Minibinder variants against the ATP synthase epsilon chain

The binder covers a set of strands and adjoining loops on the ATP synthase epsilon chain of Gammaproteobacteria, a surface that mixes hydrophobic side chains with glycines, threonines and acidic residues. All structures and effects on binding described here are computed, and none has been tested by experiment.

Target sequence: MDKCFRLNIVTTETKIYSGDSRKLIVTGVLGELEILYNHTPFLTSLAIGPIWFEDSSGKLNSFIMLGGILEVQPTVSTILGDSVIRADNLDEAAAIEAKANSERIFSKKGSNIDYAKVKNELAVAVAQLRLIRKLKDKR

Starting design, a 69-residue minibinder: SVRELIRAAQEVPLGDGVRIRELLRELAPSFRNPEDREGLRQVFDRFKNNPDAITRAFVEFFQKILERQ

Modelled complex:
């Protein structure tokens, strides 16, 4: 509760957060990462997935990050992202449908399908469902 | 202003990775503005081969975003 680091979350559309944080949890390319005060410096790519952080008062904040990088320094961490989906805008039924639709498209054969785009859409839908379920469990 | 921030970024010495990363964070919301694309591209070109790996990562991330537009 007493140890905070500065956290900056910035996208190419806006500054999402700039303030103190007690804990940051992100989706790294090799798995989930937890960042606390005085963490060893490092840099990593972020997968499409949830980002969680506690502010200095212990309030939990969360987003879906659609890819990015995380720079960690002992007292300051920075997340740079392309875009985010805010947790308040999540719709479980829509995310389930989007996941099913993406999976259906993957099962098709066609020369006009942008499979990289469909893969990203699937990853977004899966990330949304992960966050929705985690929010239900955290109550 | 955005124009002043881009001008400041163009003048940052190559050895000052902290300053350029600070300016890029402030400029990030403007990366989608077509009028600023060439100025931003010039900044990225200056730093893309920077010896500081963190600065290169910042620049590469933003270059990729700018090129996708």
């Amino acid at each position: 509760m007493d140890k905070c680091f500065r956290l900056n979350i910035v996208t190419t559309e806006t500054k999402i957060y700039s303030g103190d944080s007690r804990k940051l949890i992100v989706t790294g390319v090799l798995g989930e990462l937890e960042i606390l005060y005085n963490h060893t410096p490092f840099l990593t790519s972020l997968a499409i997935g949830p980002i969680w952080f506690e502010d200095s008062s212990g309030k939990l904040n969360s987003f879906i990050m659609l890819g990015g990088i995380l720079e960690v320094q002992p007292t300051v961490s920075t997340i740079l992202g392309d875009s985010v989906i805010r947790a308040d805008n999540l719709d479980e039924a829509a995310a389930i449908e989007a996941k099913a639709n993406s999976e259906r498209i993957f099962s098709k054969k066609g020369s006009n399908i942008d499979y990289a785009k469909v893969k990203n859409e699937l990853a977004v839908a899966v990330a949304q469902l992960r966050l929705i379920r985690k929010l239900k469990d955290k109550r | 202003s955005v124009r002043e921030l881009i001008r400041a970024a163009q003048e940052v010495p190559l050895g000052d990775g902290v300053r350029i990363r600070e300016l890029l964070r402030e400029l990030a919301p403007s990366f989608r503005n077509p009028e600023d694309r060439e100025g931003l591209r010039q900044v990225f070109d200056r730093f893309k081969n920077n010896p500081d790996a963190i600065t290169r990562a910042f620049v590469e991330f933003f270059q990729k975003i700018l090129e996708r537009q």

The binder meets the target mainly through helices 2 and 4. Each variant makes one replacement in the baseline, meaning the best design so far, and is compared with it.

1. Glutamate in place of Pro29, in helix 2, comes out behind the starting design in the prediction. The proline rests against the target's Thr14, while the glutamate variant has no reliable modelled placement. An acid may be unwelcome so near the target's Glu13.

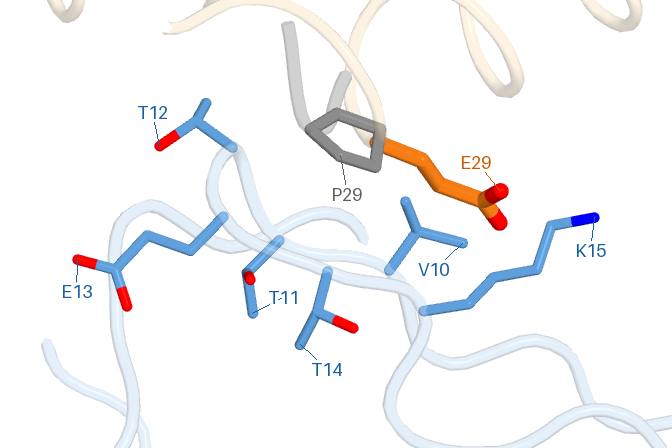
Glutamate (orange) in place of Pro29 (gray), overlaid on the earlier pose, with target residues Val10 through Lys15 in blue. Each close-up shows one of several predicted models, with close polar atoms joined by dashes; the text goes by what most predictions agree on, which may be fewer bonds.

2. Glutamine in place of the loop residue Arg32 also comes out behind. Arginine lies against the target's Glu13 and forms a salt bridge with it. The variant's position on the target is uncertain, but a neutral amide cannot supply that charge pairing, which may explain the loss.

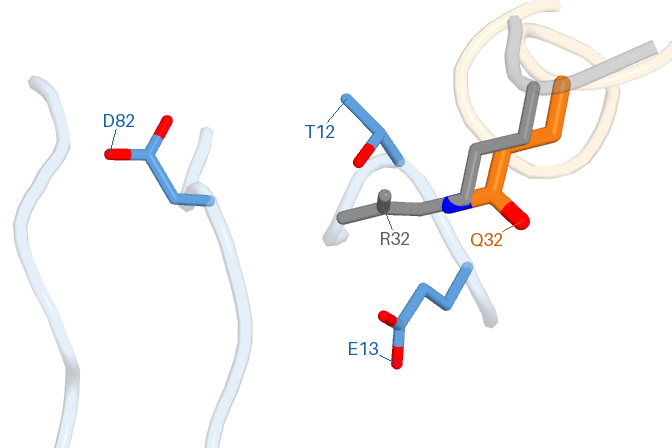
Glutamine in place of Arg32, with target residues Thr12, Glu13 and Asp82.

3. With tryptophan in place of Ile54, in helix 4, the design comes out ahead in the prediction. Isoleucine touches only the target's Glu71, whereas the indole keeps that contact and reaches Pro41, Phe42 and Leu43. Covering this hydrophobic patch probably accounts for the gain. Trp54 joins the baseline.

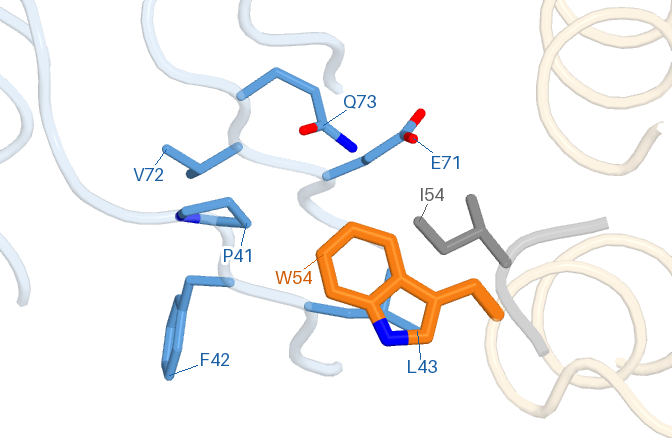
Tryptophan in place of Ile54, with target residues Pro41, Phe42, Leu43 and Glu71.

4. Asparagine in place of Arg21, in helix 2, falls behind the new baseline. Arginine makes a salt bridge to the target's Glu71, and the variant yields no dependable arrangement of the complex. Asparagine, short and uncharged, is presumably a poor partner for that carboxylate.

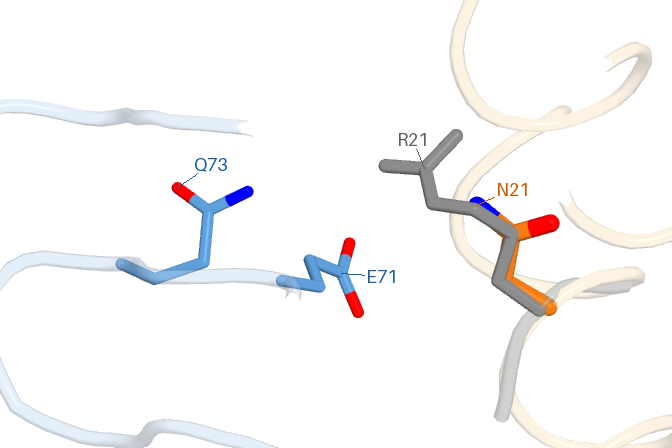
Asparagine in place of Arg21, with target residues Glu71 and Gln73.

5. Leucine in place of Phe62, in helix 4, comes out far ahead in the prediction and is carried forward. Phenylalanine touches the target's Thr12 and Leu80. Leucine keeps only Leu80, while the binder's Phe61 gains contact with the target's Gly67. The smaller side chain may let its neighbor settle better, though the contacts alone do not explain so large a gain.

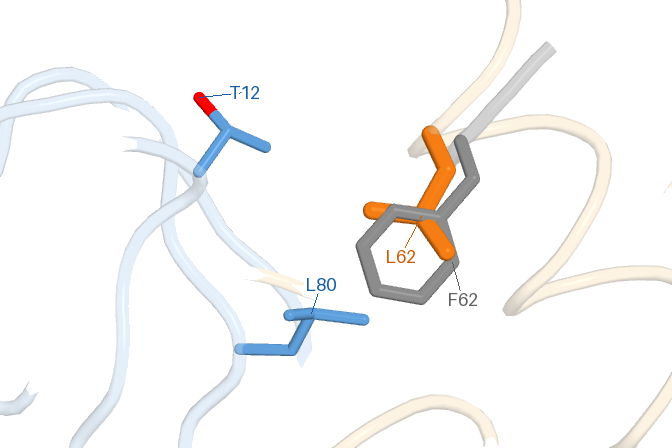
Leucine in place of Phe62, with target residues Thr12 and Leu80.

6. The prediction puts methionine in place of Pro29 far behind. Proline sits against the target's Thr14 in the baseline, and the variant cannot be placed with confidence. Since both an acidic and a nonpolar replacement lose, this part of helix 2 may depend on proline's compactness or its backbone constraint.

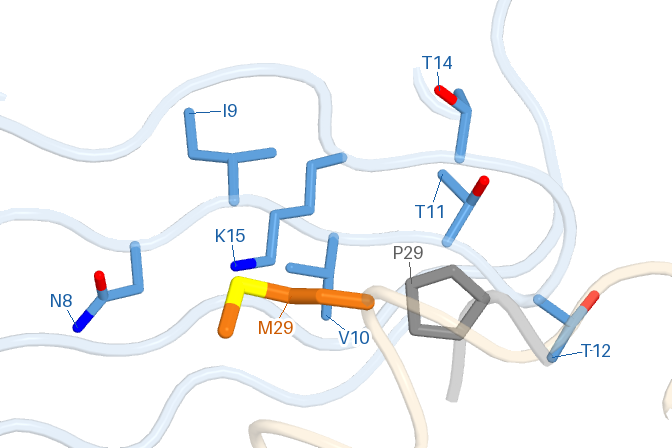
Methionine in place of Pro29, overlaid on the earlier pose, with target residues including Val10, Thr12 and Thr14.

7. Tyrosine in place of Phe61, in helix 4, comes out far behind. The phenyl ring lies across the target's Gly67, Gly68, Ile69, Leu80, Gly81 and Asp82, where glycines allow a close approach to the backbone. There is no trustworthy pose for the variant, but the added hydroxyl plausibly lacks room or a hydrogen-bonding partner.

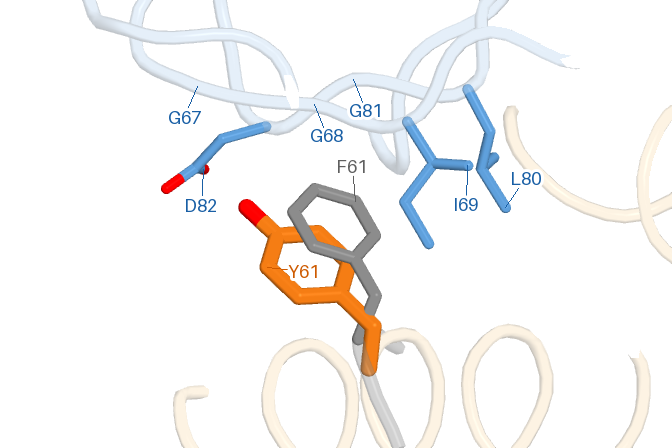
Tyrosine in place of Phe61, overlaid on the earlier pose, with target residues Gly67 to Ile69 and Leu80 to Asp82.

8. Tyrosine in place of Phe58, also in helix 4, comes out ahead and enters the baseline. The ring retains its contacts with the target's Leu43, Ile69 and Leu80, and simple packing against Glu71 gives way to a hydrogen bond, a likely source of the gain. Helix 2 adjusts too: Arg25 trades contact with the target's Asn8 for a salt bridge to Glu71, Pro29 reaches the target's Val10, and Arg21 stops packing against Glu71.

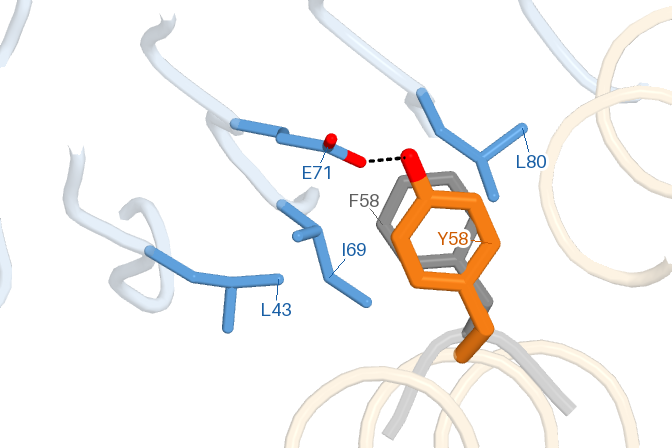
Tyrosine in place of Phe58, with target residues Leu43, Ile69, Glu71 and Leu80.

9. Arginine in place of Tyr58 leaves the design far behind in the prediction. It forms a salt bridge with the target's Glu71 and still touches Leu80, but gives up Leu43 and Ile69. Among other shifts, the binder's Arg25 loses its own bridge to Glu71, and Arg32 its hydrogen bond to the target's Thr12. A charge pair apparently cannot substitute for a ring over these hydrophobic strand residues.

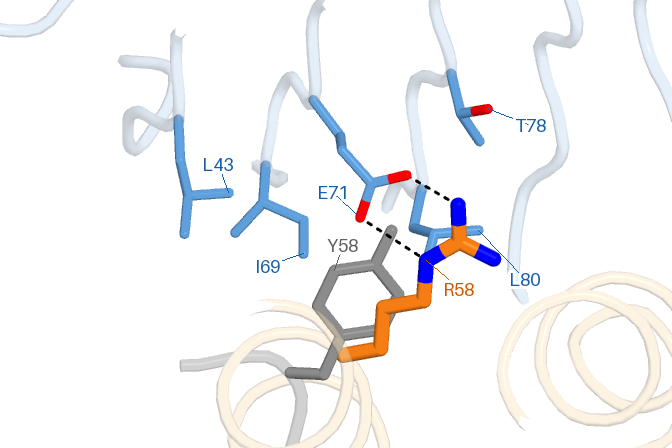
Arginine in place of Tyr58, with target residues Leu43, Ile69, Glu71 and Leu80.

10. The variant with arginine in place of Trp54 comes out behind. Arginine pairs with the target's Glu71 but abandons Pro41, Phe42 and Leu43. Salt bridges from the binder's Arg25 and Arg32 to the target's Glu71 and Asp82, respectively, also disappear. Although the binder's Ala57 now touches Leu43, the indole's hydrophobic coverage seems worth more than the new charge.

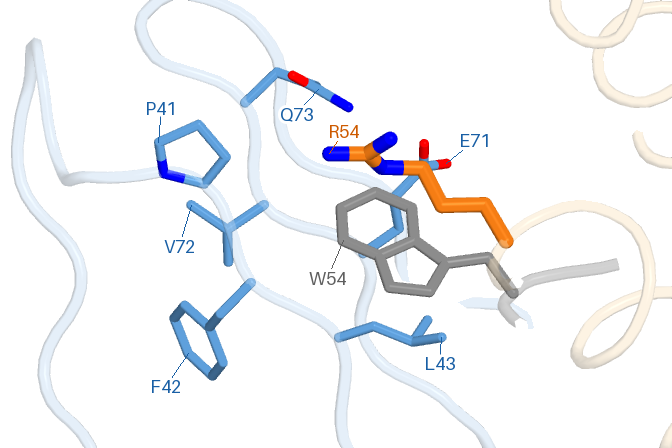
Arginine in place of Trp54, with target residues Pro41 to Leu43 and Glu71 to Gln73.

11. Lysine in place of Arg32 comes out about level, and the baseline keeps arginine. From its loop, arginine hydrogen-bonds to the target's Thr12, leans on Glu13 and bridges to both Glu13 and Asp82. Lysine retains just the Glu13 salt bridge. Taken with the glutamine result, this suggests that positive charge matters more here than the fuller network.

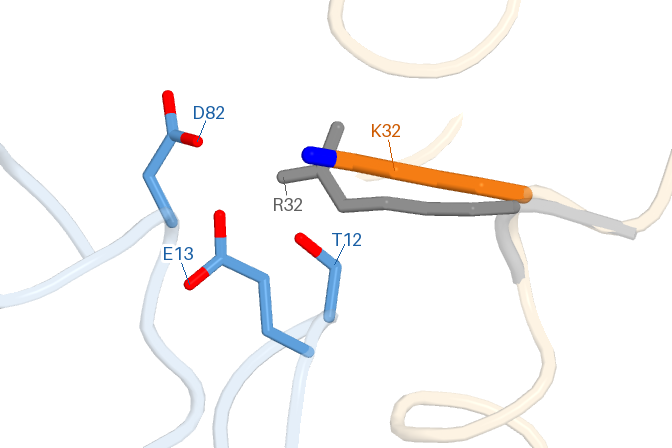
Lysine in place of Arg32, with target residues Thr12, Glu13 and Asp82.

12. Valine in place of Phe31, in helix 2, comes out ahead in the prediction and is kept. Both side chains touch the target's Thr12, so the differences lie elsewhere. The binder's Glu26 gains a salt bridge to the target's Lys15, Ala28 meets Val10, and Arg25 returns to Asn8 while releasing Glu71. In helix 4, Tyr58 and Phe61 lose the target's Leu43 and Gly67, respectively. Less bulk may let helix 2 sit more snugly on the strands.

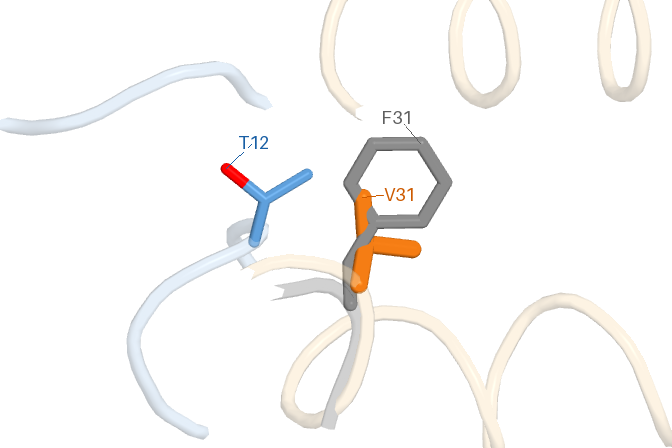
Valine in place of Phe31, with target residue Thr12.

13. With glutamine in place of Phe61, the design lands far behind. In this baseline the ring covers the target's Gly68, Leu80, Gly81 and Asp82, of which glutamine retains only Gly68. Contacts from the binder's Arg25 and Ala28 to the target's Asn8 and Val10 are lost as well. A flexible polar chain seems a poor substitute for a flat nonpolar face.

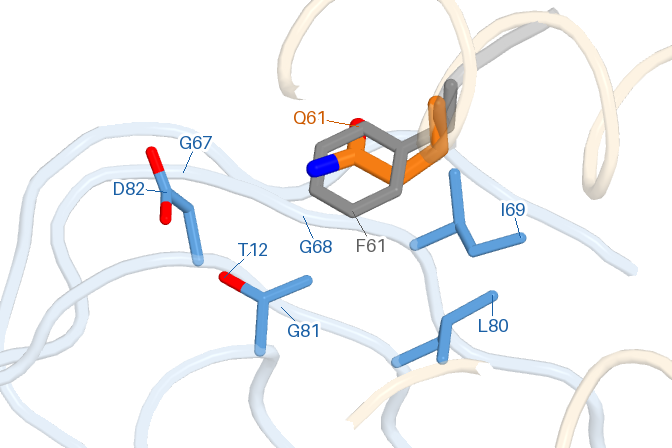
Glutamine in place of Phe61, with target residues including Gly68, Leu80, Gly81 and Asp82.

14. Isoleucine in place of Phe61 also comes out far behind in the prediction. It touches the target's Gly68, Ile69 and Leu80 but misses Gly81 and Asp82, and the binder's Arg25, Ala28 and Arg32 all lose some packing. Hydrophobicity alone appears insufficient without the shape of the ring.

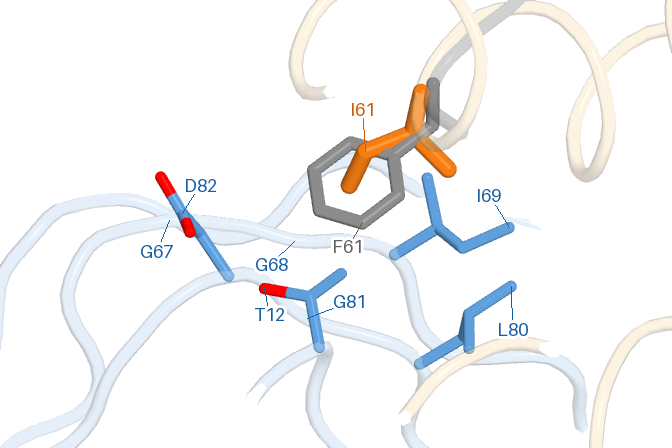
Isoleucine in place of Phe61, with target residues including Gly68, Ile69, Leu80 and Gly81.

15. Tyrosine in place of Trp54 is roughly even with the baseline, so tryptophan stays. Tyrosine holds the target's Leu43 and Glu71 but not Pro41, Phe42 or Gln73, while the binder's Ala57 picks up Leu43. An aromatic ring that reaches Leu43 may provide most of what this position needs.

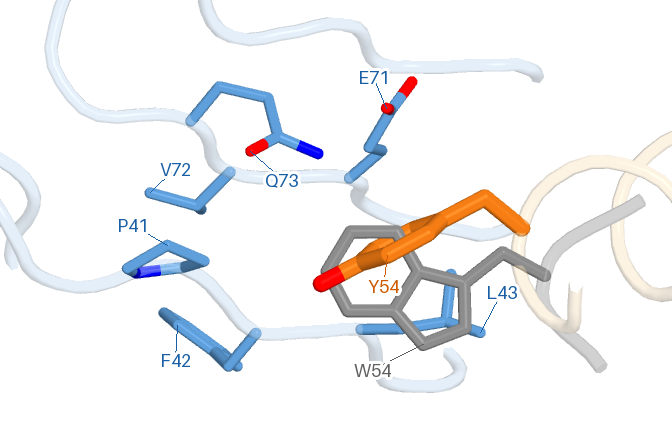
Tyrosine in place of Trp54, with target residues Pro41 to Leu43 and Glu71 to Gln73.

16. Valine in place of Phe61 comes out far behind. It reaches only the target's Ile69, giving up the ring's contacts with Gly68, Leu80, Gly81 and Asp82. The binder's Ala28 and Pro29 also part from the target's Val10 and Thr14, respectively. Valine is probably too short to span this patch.

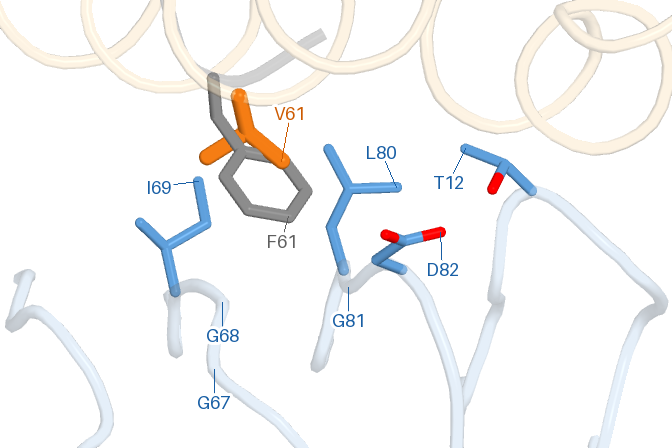
Valine in place of Phe61, with target residues including Gly68, Ile69, Leu80 and Asp82.

The best design overall is variant 12, which carries Val31, Trp54, Tyr58 and Leu62. It comes out far ahead of the starting design in the prediction, and its interface is modelled with confidence.

Final sequence: SVRELIRAAQEVPLGDGVRIRELLRELAPSVRNPEDREGLRQVFDRFKNNPDAWTRAYVEFLQKILERQ

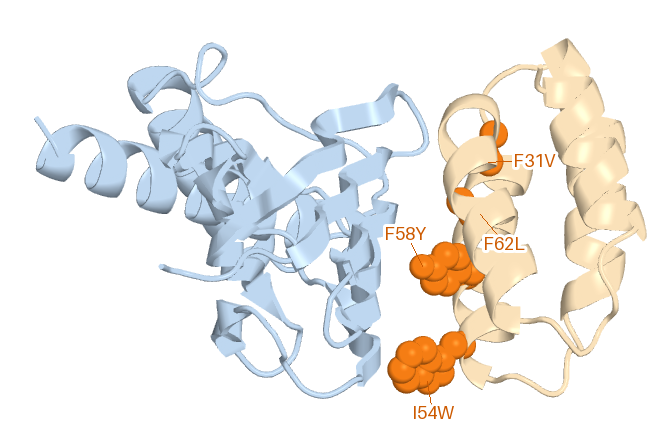
The final complex, with the target in pale blue, the binder in pale orange and the side chains that differ from the start as orange spheres.

Against this target, the predictions favor a row of aromatic side chains along binder helix 4. Position 54 takes tryptophan or tyrosine over the target's Leu43. Position 58 does best with tyrosine, which covers the target's Ile69 and Leu80 while hydrogen-bonding to Glu71. Position 61 calls for phenylalanine against the glycine-rich patch, with every alternative tried far behind. At binder positions 31 and 62, the smaller valine and leucine are preferred to phenylalanine.

Around this core, the predictions favor keeping Pro29 and matching the target's acids with positive charge: arginine at binder position 21 for Glu71, and arginine or lysine at 32 for Glu13. The binder's Arg25, Glu26, Ala28, Ile65 and Arg68 also make contact, but no variant tests them. The changes to avoid are neutral amides at 21 or 32, long side chains at 29, even an added hydroxyl at 61, and trading the ring at 54 or 58 for a salt bridge.